The target is a FixG C-terminal immunoglobulin-like domain-containing protein from an unclassified Candidatus Micrarchaeota archaeon, and the sequence used may be a single domain of it. The binder is a 119-residue nanobody.

Target sequence: MKIKYSHFPLSLRAFTRSELELTIEVENDDGQAYWIEADITLQNGLSLVPDSSLQKGRTRLGIVKEGEIKSKKLKIFSKTDPGEYKITLAVYAFDRDAVIANRQDKEITLRSERL

Starting nanobody: QVQLVESGGGLVQAGGSLRLSCAASGSISSNYVMGWYRQAPGKQRELVAAIDGADDTDYADSVKGRFTISRDNAKNTVYLQMNSLKPGDTAVYYCNLMLFGRGSAEAYWGQGTQVTVSS

Predicted starting complex, target first:
Amino acid sequence: MKIKYSHFPLSLRAFTRSELELTIEVENDDGQAYWIEADITLQNGLSLVPDSSLQKGRTRLGIVKEGEIKSKKLKIFSKTDPGEYKITLAVYAFDRDAVIANRQDKEITLRSERL
Amino acid sequence: QVQLVESGGGLVQAGGSLRLSCAASGSISSNYVMGWYRQAPGKQRELVAAIDGADDTDYADSVKGRFTISRDNAKNTVYLQMNSLKPGDTAVYYCNLMLFGRGSAEAYWGQGTQVTVSS
């Protein structure tokens, strides 16, 4: 199982309410289908909702069949001072018996800067 | 503990239709997947269709356009409408439920219901 991450924009604009799009892409090169879930934890200044109130959540890529590539896009809202801000991801592949067949953790660091 | 009760299997002529039901007893959180797997003799159990609590669906390529999965949230029940049945659809059909926690899941299986499609 191969997992790729990308985001746009590459950096945050400080002091401005803005949005960032995170993409999680899963390629299932294993011999069975998996149910893919991701837990997301955001540092304060980032939020899963526009009012800055939600720093922890879960997203689902769904069932990824043998040989399939599936992606999920997430909107992340920001209101930040200058500095570094972290996105922590835990991506789980469950088999049909709810056994974790794969887990991959990722920390993404975003820089917030003044114009 | 959750129990799954399947119904609606049986014998049907090719080209016919059947509707499978799977009722889940007990309390189910909103973060789940329910679905149907099937197993023909001498073959591995394969995914047929799945639906989650947000009505996102997935289907095996061999059944797309012929089978439809749906749910009744008030009854904790999922349905598989099987149209244009073929002899190759003959199998035991199993209901599956996965309940997701934080970094964890639990799986439940029904006992299976036979679907036989005659030519």

The site comprises strands bearing hydrophobic Trp35, Ile63 and Phe94 beside charged Glu37, Asp39, Arg58 and Arg60, together with loops carrying Lys65 and Arg96 to Ala98. The nanobody engages it through its framework and all three complementarity-determining regions (CDRs). Numbering is sequential along each chain and follows no antibody scheme.

All structures and outcomes are computational predictions, with nothing measured in a laboratory. Each step is compared with the working design, the best so far. Substituted residues always belong to the binder, and their contact partners to the target.

## Step 1

CDR3 receives isoleucine in place of Gly103, whose backbone hydrogen-bonds to Asp39, and leucine in place of Ser104, which grazes Phe94. The pair is predicted to weaken binding and is discarded. No reliable pose emerges. A branched side chain may not fit at 103, although neither substitution is isolated.

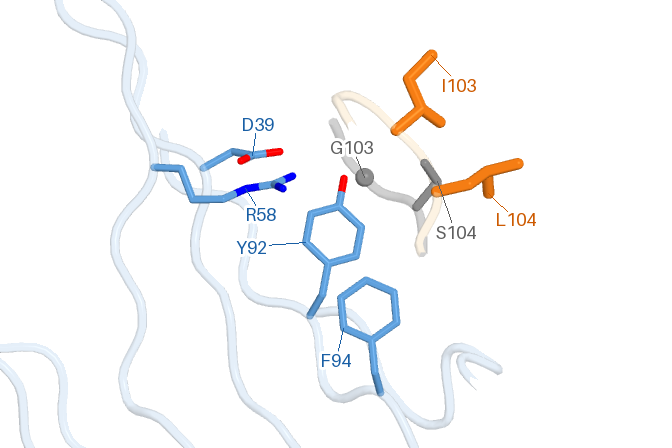
Isoleucine 103 and leucine 104 are overlaid on the earlier pose near target Asp39 and Phe94, with old side chains gray, new ones orange and target residues blue. Throughout, dashed lines are the polar contacts of just the one model drawn; the text goes by what most predictions agree on, which may be fewer bonds.

## Step 2

This step puts glycine in place of Tyr32 (CDR1), which brushes Arg60, and glutamate in place of Asp52 (CDR2), which forms a salt bridge with it. Per the model, affinity probably changes little, so the starting design stays. Glu52 preserves the charge and the bridge, perhaps offsetting contacts lost elsewhere.

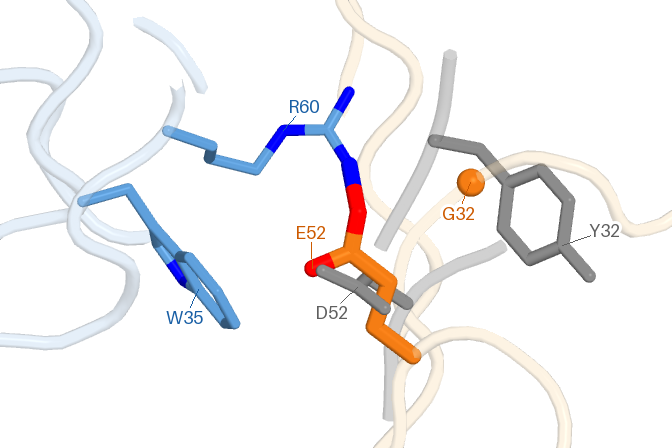
Glutamate 52 and glycine 32 appear with target Trp35 and Arg60.

## Step 3

CDR2 takes phenylalanine in place of Asp58, which lies against Ile63 and pairs with Lys70. This variant is predicted to bind better and becomes the working design. Phe58 covers Ile63 and Lys65, while binder Leu47 and Met98 gain contact with target Trp35. Nonpolar packing here appears to outweigh the lost salt bridge.

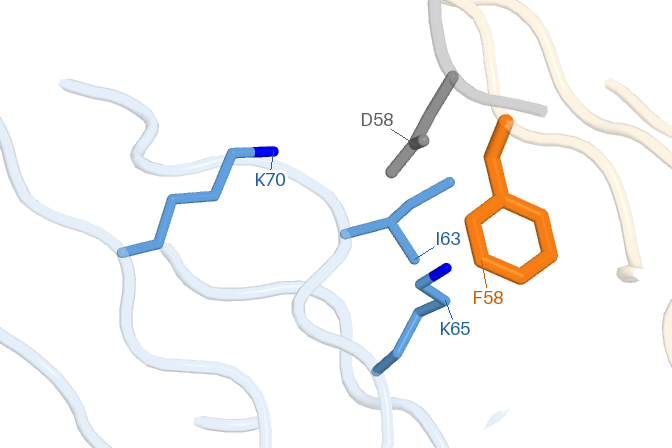
Phenylalanine in place of Asp58 appears with target Ile63, Lys65 and Lys70.

## Step 4

The substitutions are valine in place of Asn31 (CDR1), which hydrogen-bonds to Glu37 and Arg60, and tyrosine in place of Ala107 (CDR3), which rests on Asp97 and Ala98. Together they greatly weaken predicted binding and are dropped. The model cannot place the variant reliably. Lost hydrogen bonding at 31 or crowding at 107 could be responsible.

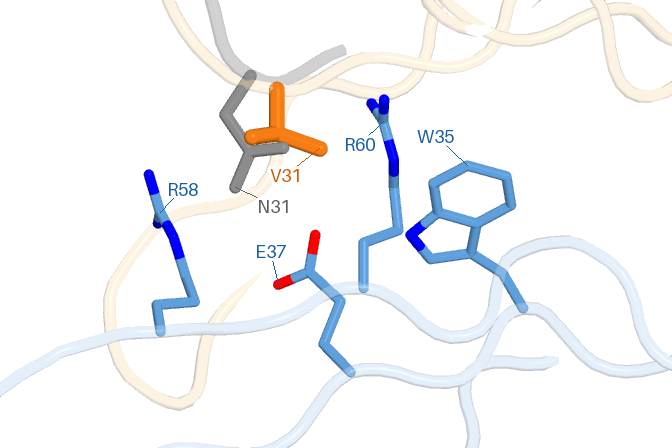
Valine in place of Asn31 appears with target Glu37, Arg58 and Arg60.

## Step 5

The binder receives threonine in place of Tyr32, marginally touching Arg60, and alanine in place of Phe58, which covers Ile63 and Lys65. Per the model, this probably lowers affinity, and neither is kept. Thr32 has no persistent contact, and Ala58 reaches only Ile63. Given step 3, losing the ring at 58 is the likelier cause.

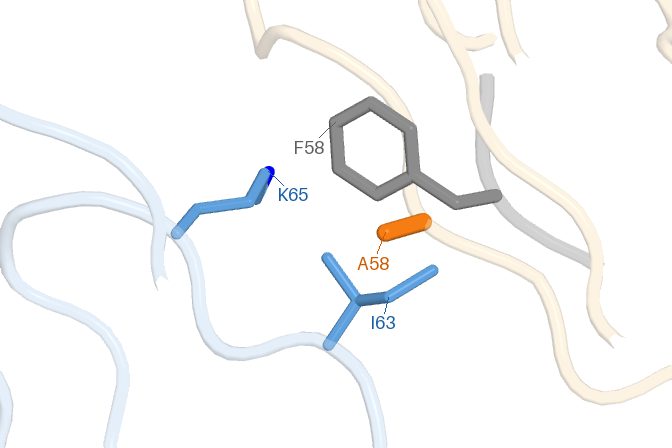
Alanine in place of Phe58 appears with target Ile63 and Lys65.

## Step 6

This step puts isoleucine in place of Val33 (CDR1), which contacts Trp35, and arginine in place of Phe100 (CDR3), which lies against Trp35, Glu37 and Phe94 and bonds to Arg58 through its backbone. The variant is expected to bind worse and is set aside. Ile33 adds contact with Ile63. Arg100 pairs with Glu37 but leaves Trp35 and approaches the like-charged Arg58, plausibly a poor exchange.

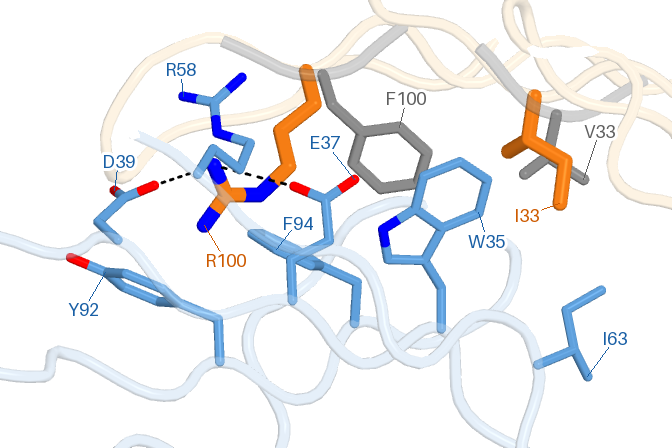
Arginine 100 and isoleucine 33 appear with target Trp35, Glu37, Arg58 and Ile63.

## Step 7

CDR3 takes proline in place of Phe100, the partner of Trp35 and Phe94, and lysine in place of Arg102, which pairs with Asp39 and hydrogen-bonds to Thr41 and the Gly57 backbone. Predicted binding weakens sharply, and both are discarded. No dependable pose results. Proline removes the aromatic ring and constrains the backbone, while lysine offers fewer hydrogen-bond donors, so either may contribute.

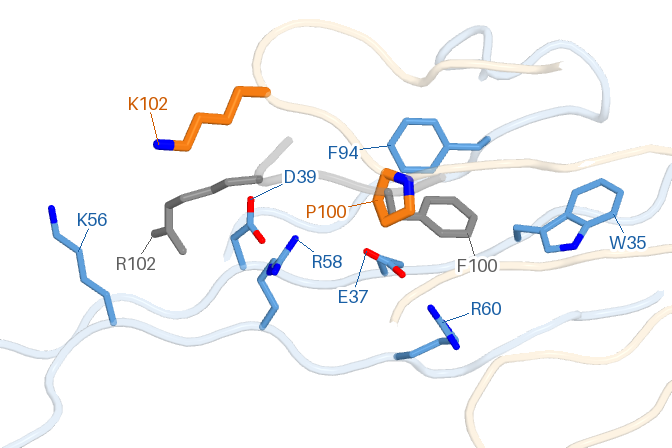
Proline 100 and lysine 102 are overlaid on the earlier pose near target Trp35, Asp39 and Phe94.

## Step 8

The sole substitution is phenylalanine in place of Met98 (CDR3), which nestles among Trp35, Phe94, Arg96 and Ala98. Per the model, it probably lowers affinity, so methionine stays. Phe98 meets Arg96, Asp97 and Ala98 but neither aromatic residue, and binder Phe58 and Asp61 lose target Lys65. The rigid ring seems to shift the wider interface.

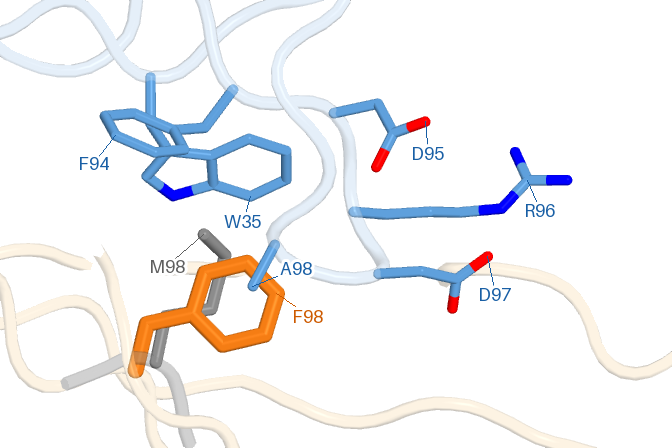
Phenylalanine in place of Met98 appears with target Trp35, Phe94 and Arg96.

## Step 9

The binder receives leucine in place of Tyr32, which skims Arg60, and tyrosine in place of Phe100, set against Trp35, Glu37 and Phe94. This variant is predicted to bind far worse and is dropped. Its pose is too uncertain to explain why. Since position 32 tolerates glycine in step 2, suspicion falls on the added hydroxyl at 100.

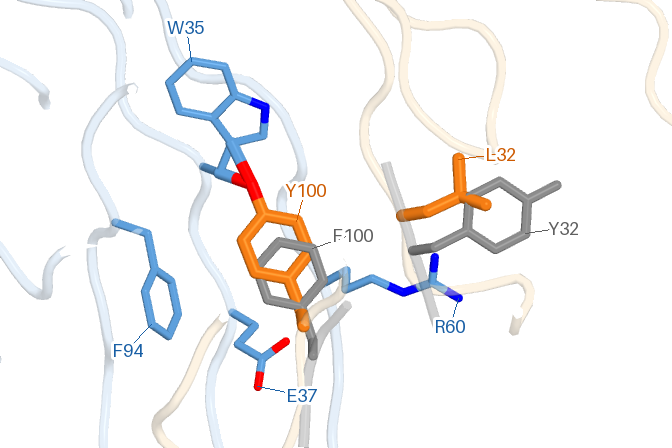
Tyrosine 100 and leucine 32 appear with target Trp35, Glu37, Arg60 and Phe94.

## Step 10

CDR3 takes tyrosine in place of Gly103, the backbone partner of Asp39, and glycine in place of Glu106, which grazes Ala98. The pair greatly weakens modelled binding and is discarded. No reliable pose is found. As in step 1, bulk at 103 may distort the loop, though added flexibility at 106 could also matter.

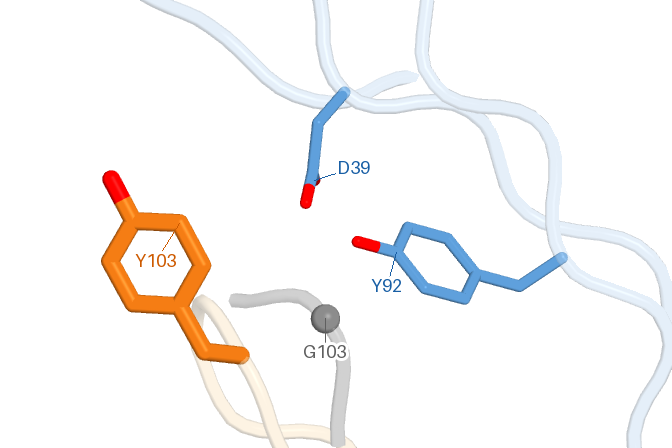
Tyrosine in place of Gly103 is overlaid on the earlier pose near target Asp39 and Tyr92.

## Step 11

This step puts glutamine in place of Gly53 (CDR2), which brushes Arg60, and leucine in place of Met98, among Trp35, Phe94, Arg96 and Ala98. Per the model, affinity is probably unaltered, and the working design stands. Gln53 remains peripheral, while Leu98 keeps all those partners except Phe94. An aliphatic side chain apparently fits here better than a ring.

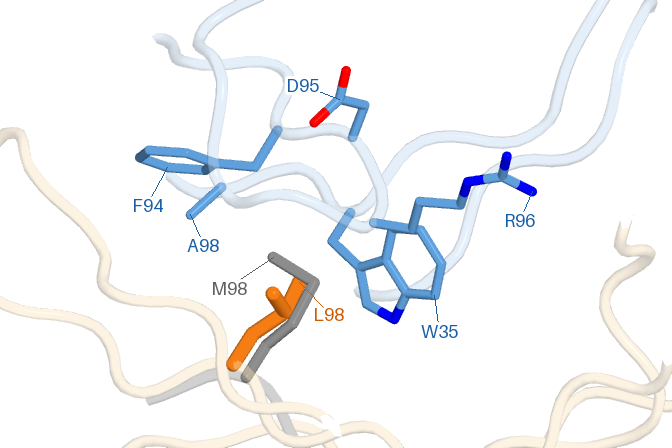
Leucine in place of Met98 appears with target Trp35, Phe94, Arg96 and Ala98.

## Step 12

The substitutions are proline in place of Arg102, bonded to Asp39, Thr41 and Gly57, and glycine in place of Ser104, lightly touching Phe94. The variant is expected to bind worse and is not kept. Both new residues merely skim the target, and binder Gly103 loses its bond to Asp39. Loss of this polar network is the probable cost.

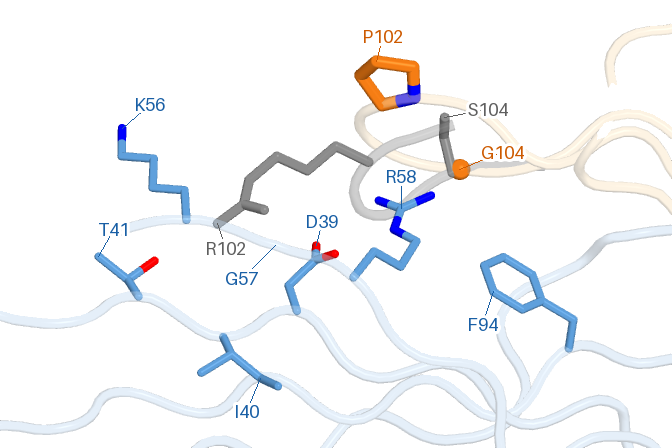
Proline 102 and glycine 104 appear with target Asp39, Thr41, Arg58 and Phe94.

## Step 13

CDR1 takes phenylalanine in place of Tyr32, which only brushes Arg60. This leaves predicted binding essentially as is, so tyrosine stays. Phe32 hydrogen-bonds to Arg60 through its backbone, while binder Arg102 loses its bond to Gly57. The hydroxyl at 32 appears dispensable.

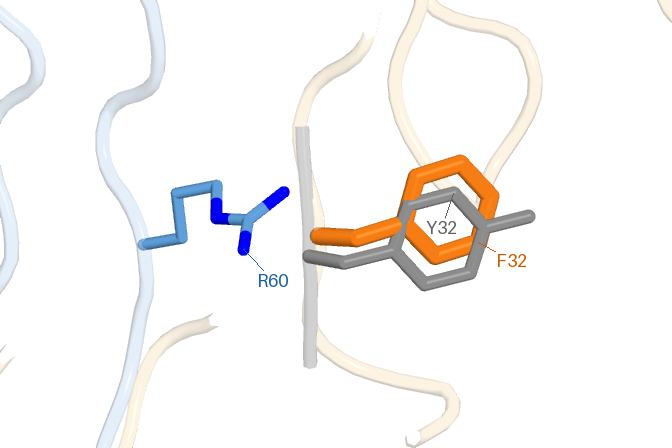
Phenylalanine in place of Tyr32 appears with target Arg60.

## Step 14

CDR1 receives tryptophan in place of Tyr32, near Arg60, and threonine in place of Val33, against Trp35. Per the model, the pair probably boosts affinity, and both are carried forward. Thr33 retains Trp35, and both it and the Trp32 backbone hydrogen-bond to Arg60, which may explain the gain. Binder Arg102 exchanges its Asp39 salt bridge for a bond to the Ile40 backbone.

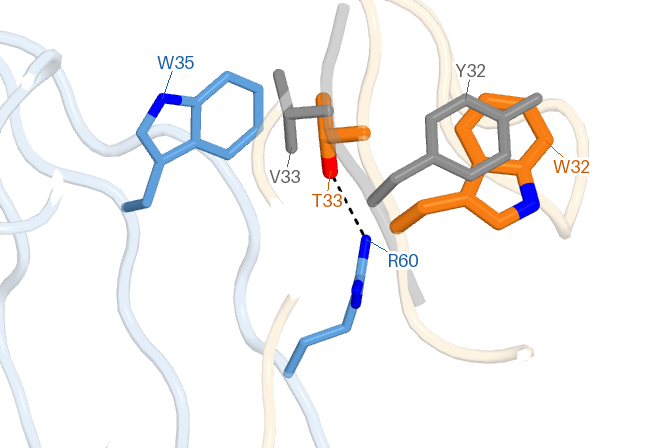
Threonine 33 and tryptophan 32 appear with target Trp35 and Arg60.

## Step 15

This step puts serine in place of Asp52, salt-bridged to Arg60, and arginine in place of Ser104, which grazes Phe94. The variant is predicted to bind about the same and is not adopted. Both new residues make only glancing contact, and binder Thr33 loses its Arg60 bond. Neither that bond nor the salt bridge therefore seems essential.

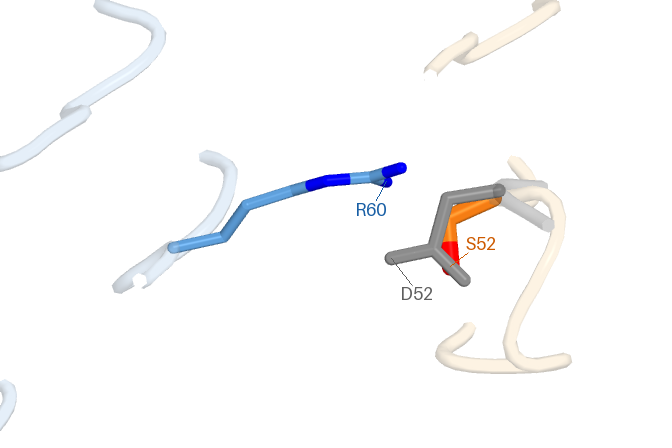
Serine in place of Asp52 appears with target Arg60.

## Step 16

CDR3 takes tyrosine in place of both Gly101, which skims Asp39 and Arg58, and Ser104, which skims Phe94. The pair strengthens predicted binding and joins the working design. Both tyrosines remain marginal contacts, while binder Met98 regains target Arg96 and binder Asn31 loses its Arg60 bond. These contacts do not clearly explain the gain.

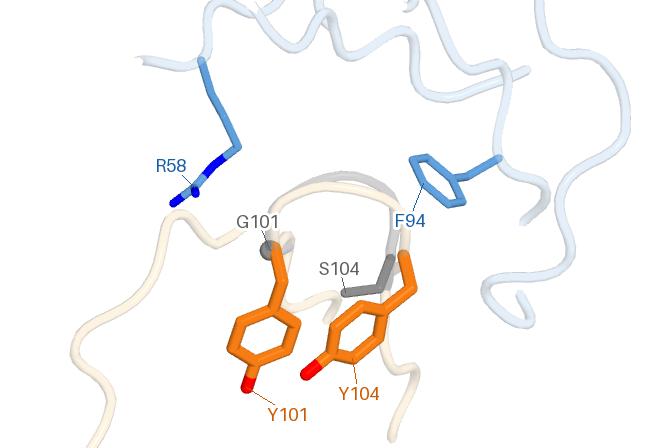
Tyrosines 101 and 104 appear with target Arg58 and Phe94.

## Step 17

CDR1 receives aspartate in place of Asn31, now only brushing Glu37, Arg58 and Arg60, and serine in place of Thr33, which contacts Trp35 and hydrogen-bonds to Arg60. Per the model, this probably raises affinity, and both are kept. Asp31 pairs with Arg58 and lies against Arg60, while Ser33 both touches and hydrogen-bonds to Trp35. Together these may outweigh repulsion between Asp31 and target Glu37.

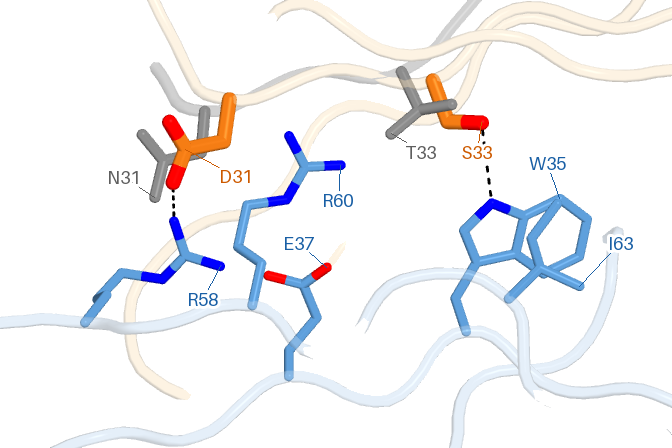
Serine 33 and aspartate 31 appear with target Trp35, Glu37, Arg58 and Arg60.

## The resulting design

The best design overall comes from step 17 and is predicted to bind far better than the start, with a confidently modelled interface. It gains Asp31, Trp32, Ser33, Phe58, Tyr101 and Tyr104.

Final nanobody: QVQLVESGGGLVQAGGSLRLSCAASGSISSDWSMGWYRQAPGKQRELVAAIDGADDTFYADSVKGRFTISRDNAKNTVYLQMNSLKPGDTAVYYCNLMLFYRGYAEAYWGQGTQVTVSS

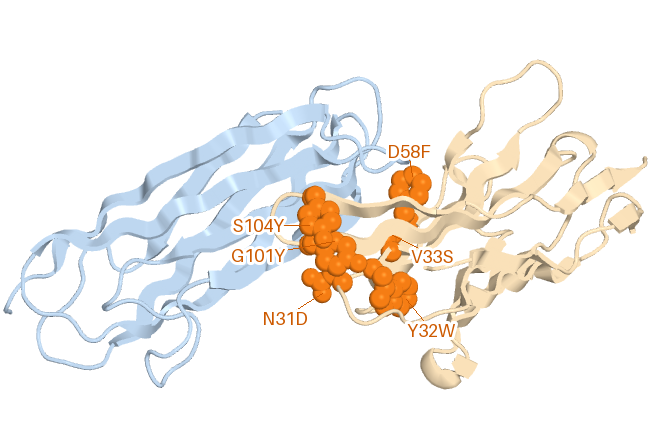
The final complex shows the target in pale blue, the binder in pale orange and side chains differing from the start as orange spheres.

The predictions favor a hydrophobic center on the binder: phenylalanine at 100 against target Trp35 and Phe94, methionine or leucine at 98, and phenylalanine at 58 over target Ile63 and Lys65. Only the last is an improvement isolated by a single substitution. Around this center, they favor binder Arg102 and Gly103 along the target's Asp39 strand and, in CDR1, aspartate at 31 facing target Arg58, tryptophan at 32 and a small hydroxyl-bearing residue at 33. Tyrosines at binder positions 101 and 104 are favored jointly, for unclear reasons. Binder Tyr37, Arg45, Asn96 and Trp109 hold the target's Arg96 loop but are untested.

The predictions argue against a ring at binder position 98 and, less certainly because the substitutions come in pairs, against bulk at 103 or 107, valine at 31, and replacing Phe100 or Arg102.